The target is the glucitol operon activator protein of Escherichia coli.

Target sequence: MVSALITVAVIAWCAQLALGGWQISRFNRAFDTLCQQGRVGVGRSSGRFKPRVVVAIALDDQQRIVDTLFMKGLTVFARPQKIPAITGMHAGDLQPDVIFPHDPLSQNALSLALKLKRG

Starting antibody Fv, numbered sequentially along each chain: VH: QVQLVESGGGVVRPGRSLRLSCAASGFTIRLFSMNWVRQAPGKGLEWVAYIKAGTNQKYYRDSVKGRFTISRDDSKNTLYLQMNSLRTEDTAVYYCARAMIQISPSGSLSEVMDVWGLGTTVTVSS VL: DIVMTQSPLSLSVTPGEPASISCRSSQSLVDDYGNNRLDWYLQKPGHSPQLLIYLASERFSGVPDRFSGSGSGTEYTLKISRVEAEDVGVYYCMQNLQFPFTFGQGTKLEIK

Computed backbone of the complex, before any changes:
């Protein structure tokens, strides 16, 4: 009985590690594609009992958004997505509180992404 | 407060043109994708046109392609629908609607029509 | 074009009783990220439409919790747990998976 419980725990732990590794791999592939398109700013935010949010934006030489990456989730099953609604906009026009009016973590992540691309 | 107000509707004969205006207040129209949706008398809703924020890429339903043009003037904070070669089947109430990003609790993104105007009536009759 | 078919087209409900409206699409509304690209709108008599549900199941801000959405793929349902007098109007499903965006025919909800 004890060995069966240990075996189940090891299997669950290995599955969690594999799913986490798969999620990281999917993100890294999407991010590498993003970096090939221009300068990239990245912002992360999290809060107590809140899902993690990652926002990445790729900018051209005229500070226009050419591609995006968005990931928000509580688990390893969260998948990277694009934000097509902001593609083509000038980075100087983005107002995080207007873009994501009801999601402070996404606002903060976008704000950080905009700051990092400047510097 | 966020508000959309359409104008420019009227009664016209087939083959004529109208330009509808949609004045936005409480938000900057340049930052949002925008839609036109129409409703023929006693009928359901029908999507007509879309203009994307940033790129100004435009999309139309097939029955209006080549006749209608969606555009906006950011300095006037106003969306337009230029309607040429009007037909009797274009008779409807025309609404403009703002597209806004929504994020679900699971982190999924969607663009929804969160704010609608009051509508303006276009009647095309001989 | 994706054809959206609603049933029933008309519904008469005693106040306080549940109501259910179906919407079927001619092809799957699941996007590349696994999301169901279906929204529900309500048009009250004499008013412009208002959003109720997005992504098949998510309530928009300010929408009472008696409204719920479910379904996936090609079959979707809007449920009202206890119909109130203010719920009268025409309900539309709409797909936003691909252009042209398309609405169902509408379901008229009336109070008995």
């Amino acid at each position: 009985m004890v060995s069966a419980l240990i075996t189940v725990a090891v299997i669950a732990w290995c599955a969690q590690l594999a799913l986490g590794g798969w999620q990281i791999s999917r993100f890294n592939r999407a991010f590498d594609t993003l970096c090939q398109q221009g300068r990239v700013g990245v912002g992360r935010s999290s809060g107590r009992f809140k899902p993690r949010v990652v926002v990445a934006i790729a900018l051209d030489d005229q500070q226009r958004i050419v591609d995006t990456l968005f990931m928000k989730g509580l688990t390893v099953f969260a998948r990277p997505q694009k934000i097509p609604a902001i593609t083509g906009m000038h980075a100087g026009d983005l107002q995080p509180d207007v873009i994501f009016p009801h999601d402070p973590l996404s606002q903060n992540a976008l704000s950080l992404a905009l700051k990092l691309k400047r510097g | 407060q966020v508000q959309l107000v359409e104008s420019g509707g009227g009664v016209v004969r087939p083959g004529r043109s109208l330009r509808l205006s949609c004045a936005a207040s409480g938000f900057t129209i340049r930052l949002f994708s925008m839609n036109w949706v129409r409703q023929a008398p006693g009928k359901g809703l029908e999507w007509v046109a879309y203009i994307k924020a940033g790129t100004n890429q435009k999309y139309y339903r097939d029955s209006v392609k080549g006749r209608f043009t969606i555009s906006r003037d950011d300095s006037k904070n106003t969306l337009y629908l230029q309607m040429n070669s009007l037909r009797t089947e274009d008779t409807a109430v025309y609404y403009c609607a703002r597209a806004m990003i929504q994020i679900s609790p699971s982190g999924s993104l969607s663009e929804v029509m969160d704010v609608w105007g009051l509508g303006t009536t276009v009647t095309v009759s001989s | 074009d994706i054809v959206m078919t609603q049933s029933p087209l008309s519904l008469s409900v005693t106040p306080g009783e549940p109501a259910s409206i179906s919407c079927r699409s001619s092809q799957s509304l699941v996007d590349d990220y696994g999301n169901n690209r279906l929204d529900w709108y309500l048009q009250k008599p004499g008013h412009s439409p208002q959003l109720l549900i997005y992504l098949a199941s998510e309530r928009f801000s300010g929408v009472p919790d008696r409204f719920s959405g479910s379904g996936s793929g090609t079959e979707y349902t809007l449920k009202i747990s206890r119909v109130e007098a203010e719920d009268v109007g025409v309900y539309y499903c709409m797909q936003n998976l691909q252009f042209p965006f398309t609405f169902g025919q509408g379901t008229k909800l009336e109070i008995k």

Nothing here is measured in the laboratory; all structures and binding effects are computed predictions.

The first variant carries heavy-chain K52A, removing a lysine that hydrogen-bonds to the target backbone at Pro84 and Thr87. The swap is predicted to be harmless, and the starting design remains the incumbent, the best design so far. The alanine makes no lasting contact, but heavy-chain Thr55 gains packing and a backbone hydrogen bond with target Thr87, which may compensate.

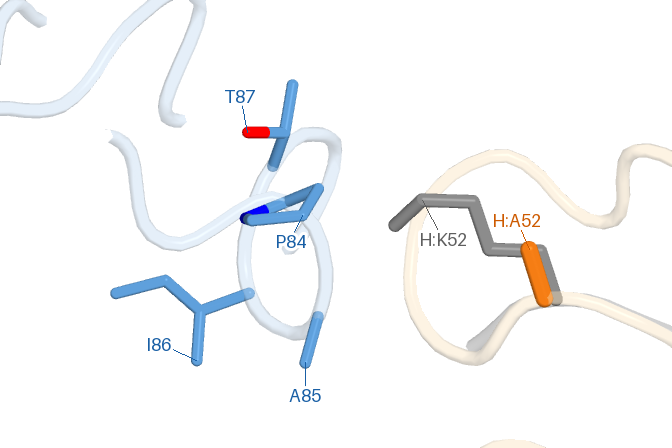
Heavy-chain K52A beside target Pro84 and Thr87, with the old side chain gray, the new one orange and target residues blue. Each close-up shows one of several predicted models, with close polar atoms joined by dashes; some don't hold up in repeat predictions, and the text doesn't count them.

Heavy-chain T28P and I103V are next combined with light-chain F60Y. Of the old residues, only the isoleucine holds steady contacts, with target Phe70, Phe100 and Asp103. This variant is predicted to boost binding and becomes the incumbent. The valine retains target Phe100 and Asp103, the proline grazes Gln95 and Val98, and the tyrosine brushes His102. Heavy-chain Glu111 settles against target Ala85, while heavy-chain Arg30 loses its salt bridge to target Asp93. No single swap can be credited.

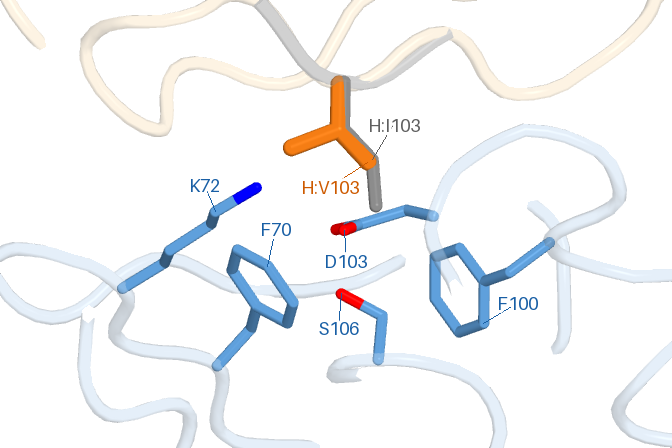
Heavy-chain I103V near target Phe70, Phe100 and Asp103.

Heavy-chain I101L, G107H and L109M all alter CDR-H3. The isoleucine rests on target Ala85 and Phe100 and the leucine on Phe70 and Ile83, while the glycine and leucine backbones hydrogen-bond to Gln81. The set is computed to be strongly unfavorable and is dropped. No reliable binding arrangement emerges, so contacts cannot identify the cause.

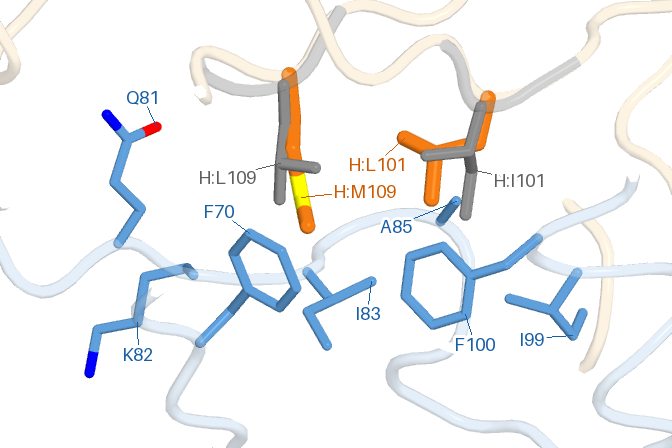
Heavy-chain L109M and I101L with target Phe70, Ile83, Ala85 and Phe100.

Another variant joins heavy-chain G54T, I101M and Q102S. Besides the isoleucine on target Ala85 and Phe100, it replaces a glycine skimming target Arg64, Gly88 and Met89 and a glutamine just reaching His102. By the model it is far less likely to bind, and it cannot be placed with confidence. Losing heavy-chain Ile101 is a plausible cause, shared with the previous variant.

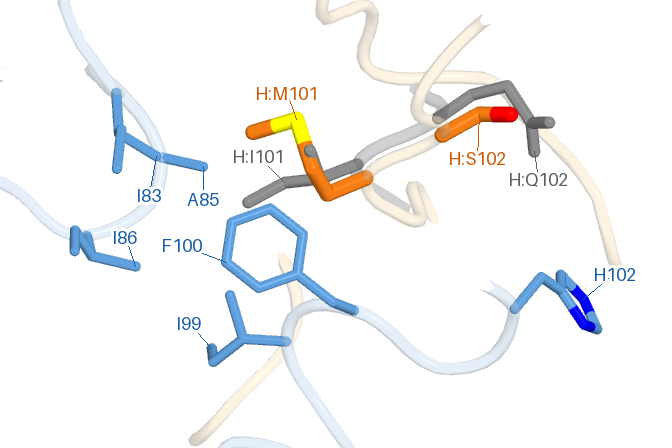
Heavy-chain I101M and Q102S near target Ala85, Phe100 and His102.

On its own, heavy-chain Q102E changes the glutamine that lightly touches target His102. It is predicted to stabilize the complex and joins the incumbent. The glutamate both hydrogen-bonds to the histidine and lies against it. Since size hardly changes, the likely advantage is the carboxylate, a good acceptor for an imidazole NH.

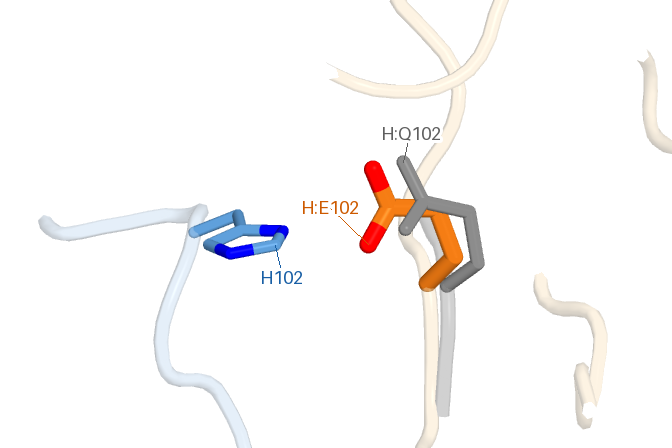
Heavy-chain Q102E beside target His102.

Heavy-chain F32M and A53S come with light-chain D32Y. The phenylalanine leans on target Val98, the alanine grazes Ala85, Thr87 and Met89, and the aspartate brushes Arg79. Predicted binding is essentially unchanged, and the incumbent stays. The methionine keeps target Val98, the serine hydrogen-bonds to the Ala85 backbone, and the tyrosine backbone bonds to Arg79. Lost packing between heavy-chain Glu102 and target His102 may offset these gains.

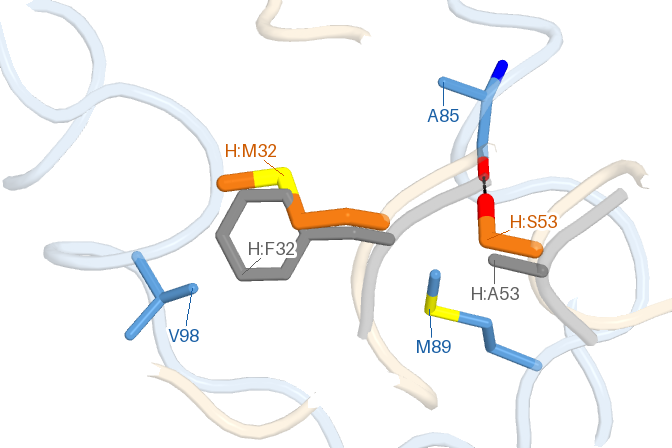
Heavy-chain A53S and F32M with target Ala85, Met89 and Val98.

The following variant combines heavy-chain K52R and E111G with light-chain D31N. The lysine bonds to the backbone of target Pro84 and Thr87, the glutamate rests on Ala85, and the aspartate has no steady partner. Together the swaps are predicted to be very harmful, leaving no dependable model of the complex. Glycine might loosen CDR-H3, or arginine might crowd the target backbone, but neither effect is isolated.

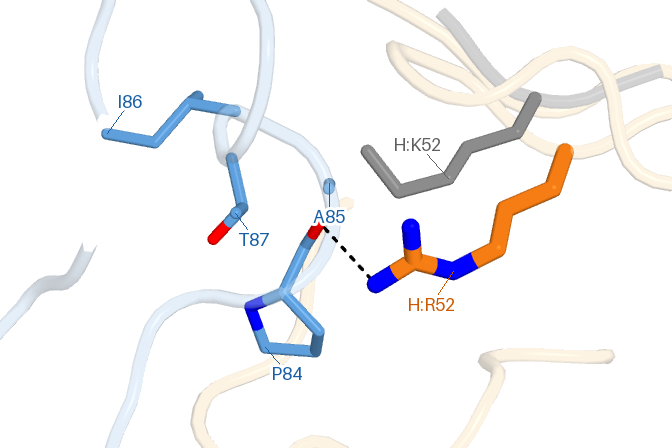
Heavy-chain K52R near target Pro84 through Thr87.

Heavy-chain P28T, K52A and N56G replace the proline grazing target Gln95 and Val98, the lysine bonded to Pro84 and Thr87, and an asparagine without lasting contacts. The computed effect is neutral, so none is kept. The new residues have no steady partners, but heavy-chain Arg30 regains its salt bridge to target Asp93, and heavy-chain Thr55 again bonds to target Thr87, perhaps standing in for the lysine.

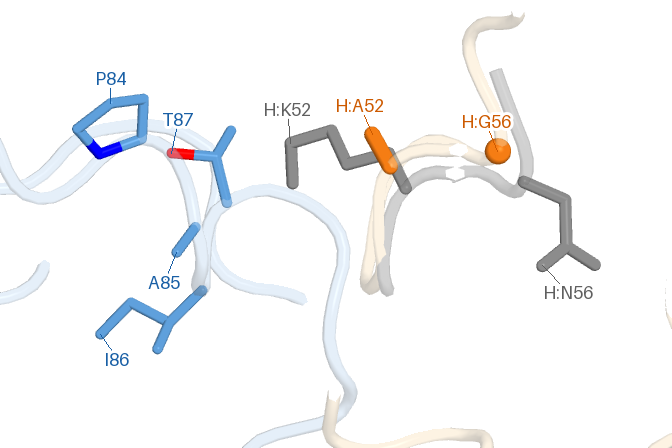
Heavy-chain K52A and N56G with target Pro84 through Thr87.

Heavy-chain L31Y enlarges a CDR-H1 leucine nestled against target Met89, Gln95 and Val98. It is predicted to diminish binding. Yet the tyrosine keeps those partners, adds target Asp93 and Ile99, and hydrogen-bonds to Gln95 and the Asp93 backbone. Heavy-chain Leu109 shifts its packing from target Ile83 to Gln81, which might reflect a disturbed fit, but the contacts do not clearly explain the loss.

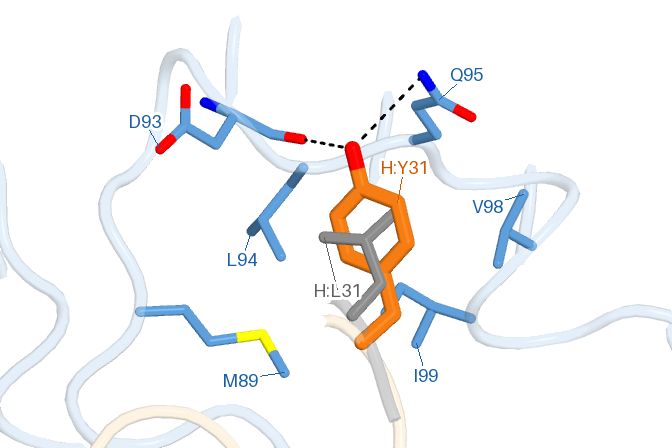
Heavy-chain L31Y among target Met89, Asp93, Gln95, Val98 and Ile99.

Heavy-chain R30Y, A53Y and S104D alter lightly engaged residues: the arginine near target Met89, Asp93 and Gln95, the alanine near Ala85, Thr87 and Met89, and the serine near Lys72. The variant is predicted to destabilize the complex severely, and its placement is uncertain. One possibility is that heavy-chain position 53, which accommodates serine, lacks room for a ring.

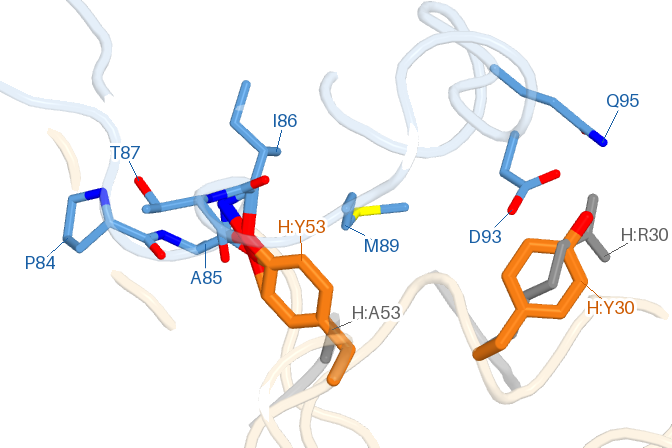
Heavy-chain A53Y and R30Y near target Ala85, Thr87, Met89 and Asp93.

Heavy-chain L109V accompanies light-chain Y60H and S61F. The leucine contacts target Phe70, Ile83 and Gln81, while the tyrosine now rests on His102 and the serine grazes it. The combination is predicted to be harmless but does not displace the incumbent. The valine retains only target Phe70, and the phenylalanine takes up His102 as heavy-chain Glu102 releases it. New hydrogen bonds, including one from light-chain Asn35 to target Gln81, may balance the losses.

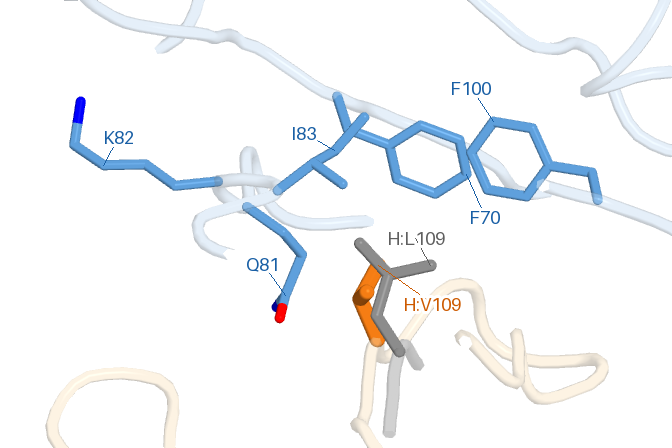
Heavy-chain L109V beside target Phe70, Gln81 and Ile83.

Heavy-chain G54F, I101V and V103M replace the glycine skimming target Gly88 and Met89, the isoleucine on Ala85 and Phe100, and the valine on Lys72, Phe100 and Asp103. The model finds this variant much less likely to bind and gives it no trustworthy orientation. Heavy-chain Ile101 may need its exact shape, although added bulk at either other position could also be responsible.

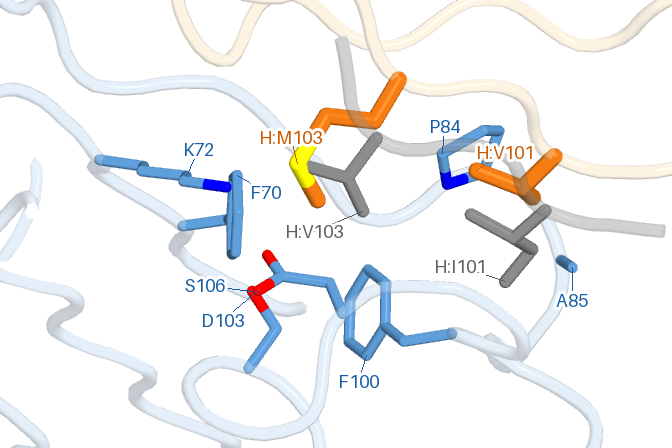
Heavy-chain V103M and I101V with target Lys72, Ala85, Phe100 and Asp103.

Heavy-chain R30S, T55Y and S106D change residues with only glancing contacts: the arginine with target Met89, Asp93 and Gln95, the threonine with Thr87 and Gly88, and the serine with Lys72. The result is computed to be neutral, and the incumbent stands. The tyrosine lies against target Thr87 and Gly88, but the new serine and aspartate remain marginal. Heavy-chain Leu109 loses its backbone bond to target Gln81, possibly cancelling the gain.

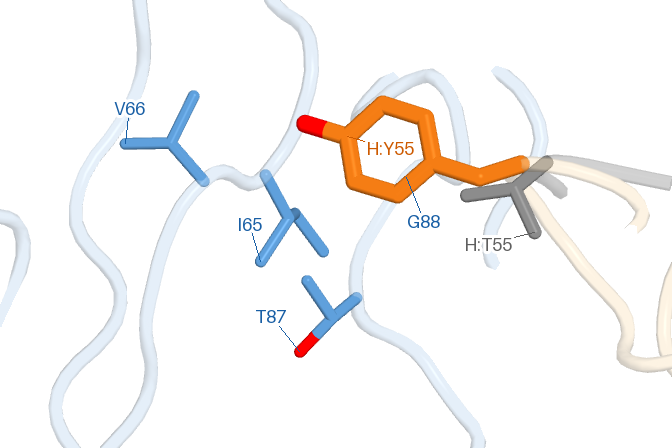
Heavy-chain T55Y near target Thr87 and Gly88.

Heavy-chain R30S then appears alone, shortening the arginine that skirts target Met89, Asp93 and Gln95. It is predicted to be harmless and is not retained. The serine merely brushes target Met89, suggesting that this position contributes little.

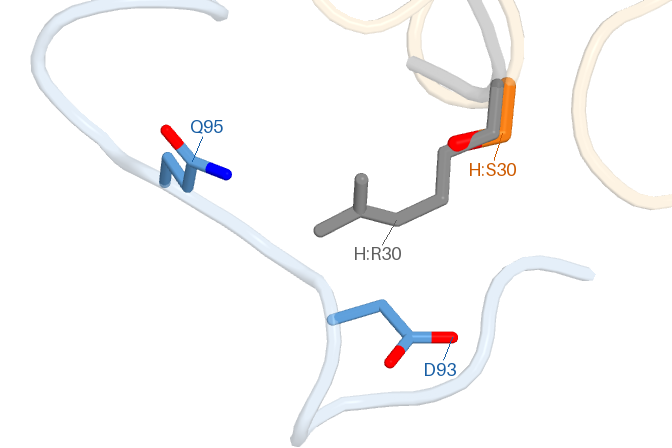
Heavy-chain R30S with target Asp93 and Gln95.

Heavy-chain G107L adds a side chain where the CDR-H3 backbone hydrogen-bonds to target Gln81. The swap is computed to be unfavorable. The leucine preserves that bond and reaches target Pro51, Val53 and Lys72, but heavy-chain Leu109 loses both its bond to target Gln81 and its packing against Ile83. The added bulk probably distorts the neighboring stretch of loop.

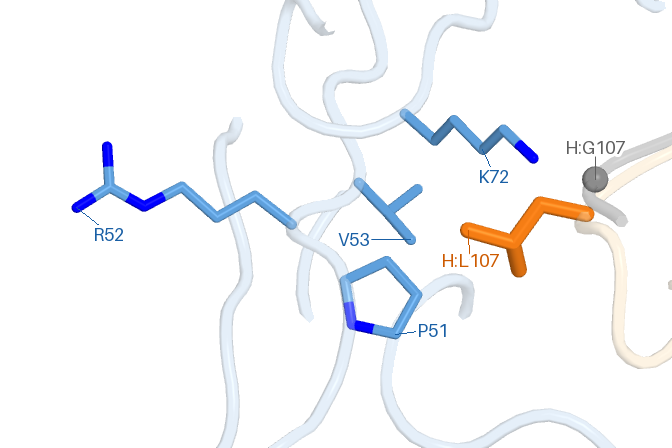
Heavy-chain G107L beside target Pro51, Val53 and Lys72.

Heavy-chain L109Y puts a ring in place of the leucine lying on target Phe70 and Ile83 and backbone-bonded to Gln81. It is predicted to be slightly harmful. The tyrosine covers target Ile83, Pro84 and Ala85 and hydrogen-bonds to the Ala85 backbone, apparently not quite repaying the loss of Phe70 and Gln81.

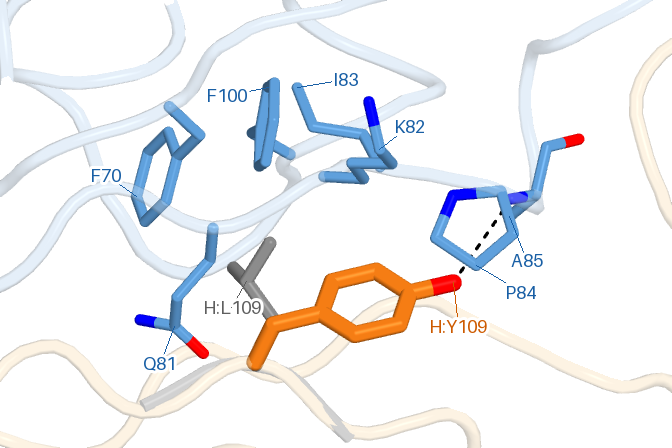
Heavy-chain L109Y among target Phe70, Gln81, Ile83, Pro84 and Ala85.

Heavy-chain L31W, E102L and E111F replace the leucine on target Met89, Gln95 and Val98, the glutamate bonded to His102 and the glutamate on Ala85. The variant is predicted to diminish binding greatly. The tryptophan engages target Asp93, Gln95 and Val98, and the phenylalanine covers Pro84 and Ala85. However, the new leucine side chain cannot hydrogen-bond to target His102, and light-chain Tyr60 stops packing there. This loss and the bulk at heavy-chain position 31 may both contribute, as the earlier single swaps suggest.

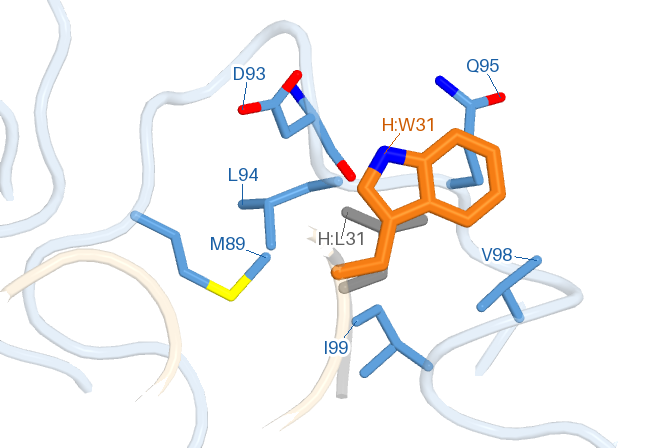
Heavy-chain L31W near target Met89, Asp93, Gln95 and Val98.

Heavy-chain F32Y, M100Y and S106L alter the phenylalanine on target Val98, the methionine on Pro101 and His102, and the serine near Lys72. Together they are predicted to destabilize the complex. The new residues keep these partners, and heavy-chain Tyr100 adds a hydrogen bond to target His102. The cost may lie elsewhere, since heavy-chain Leu31 leaves target Met89 and heavy-chain Leu109 loses its bond to target Gln81.

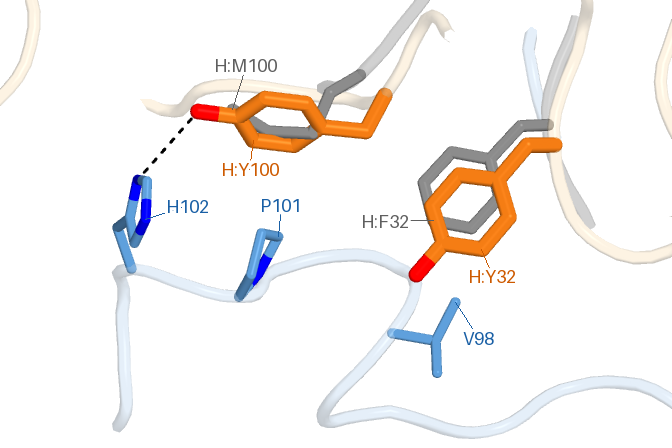
Heavy-chain M100Y and F32Y with target Val98, Pro101 and His102.

Heavy-chain F32H, K52A and S108G change the phenylalanine on target Val98, the lysine bonded to Pro84 and Thr87, and a serine grazing Gln81. The combination is predicted to be slightly helpful and becomes the incumbent. The new residues touch the target lightly or have no steady contact. Elsewhere, heavy-chain Thr55 and Val103 settle against target Thr87 and Phe70 respectively, and light-chain Asn35 hydrogen-bonds to target Gln81. The benefit thus seems indirect and cannot be assigned to one swap.

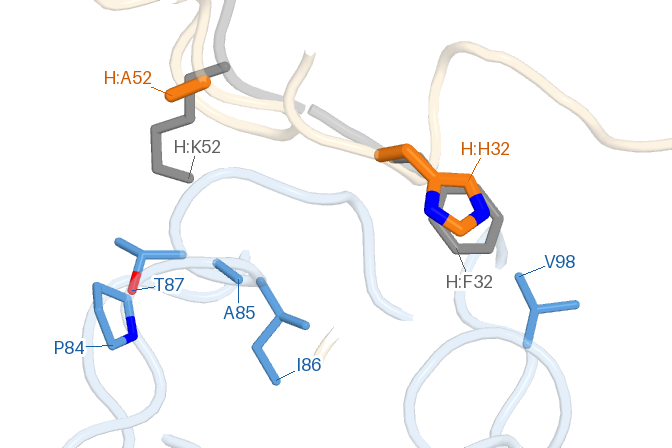
Heavy-chain K52A and F32H near target Pro84, Thr87 and Val98.

This incumbent is the best design overall, carrying heavy-chain T28P, F32H, K52A, Q102E, I103V and S108G with light-chain F60Y. By the model it is far more likely to bind than the starting design, and its interface is predicted with moderate confidence.

Final sequence: VH: QVQLVESGGGVVRPGRSLRLSCAASGFPIRLHSMNWVRQAPGKGLEWVAYIAAGTNQKYYRDSVKGRFTISRDDSKNTLYLQMNSLRTEDTAVYYCARAMIEVSPSGGLSEVMDVWGLGTTVTVSS VL: DIVMTQSPLSLSVTPGEPASISCRSSQSLVDDYGNNRLDWYLQKPGHSPQLLIYLASERYSGVPDRFSGSGSGTEYTLKISRVEAEDVGVYYCMQNLQFPFTFGQGTKLEIK

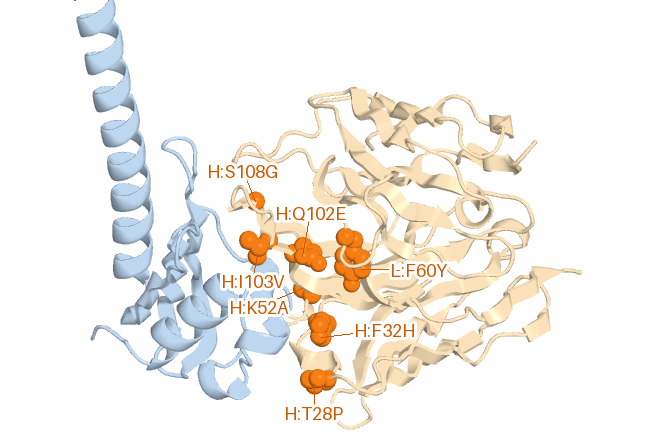
The whole final complex, with the target pale blue, the binder pale orange and side chains that differ from the start as orange spheres.

Against this target, the predictions favor an interface built on moderately sized hydrophobic side chains in CDR-H3. Heavy-chain Met100 covers target Pro101 and His102, heavy-chain Ile101 meets target Ala85 and Phe100, and heavy-chain Val103 and Leu109 share target Phe70 while reaching Phe100 and Ile83 respectively. The clearest polar preference is for glutamate at heavy-chain position 102, facing target His102 alongside light-chain Tyr60. Target Gln81 is held by the backbones of heavy-chain Gly107 and Leu109 and by light-chain Tyr33 and Asn35, while heavy-chain Leu31 suits the patch at target Gln95 and Val98. Long basic side chains at heavy-chain positions 30 and 52 appear dispensable.

The predictions disfavor large aromatics at heavy-chain position 31, bulk at 107 and, mildly, tyrosine at 109, even when these create new contacts. They also favor leaving heavy-chain Ile101, Gly54 and Glu111 alone, although that evidence comes entirely from combined swaps.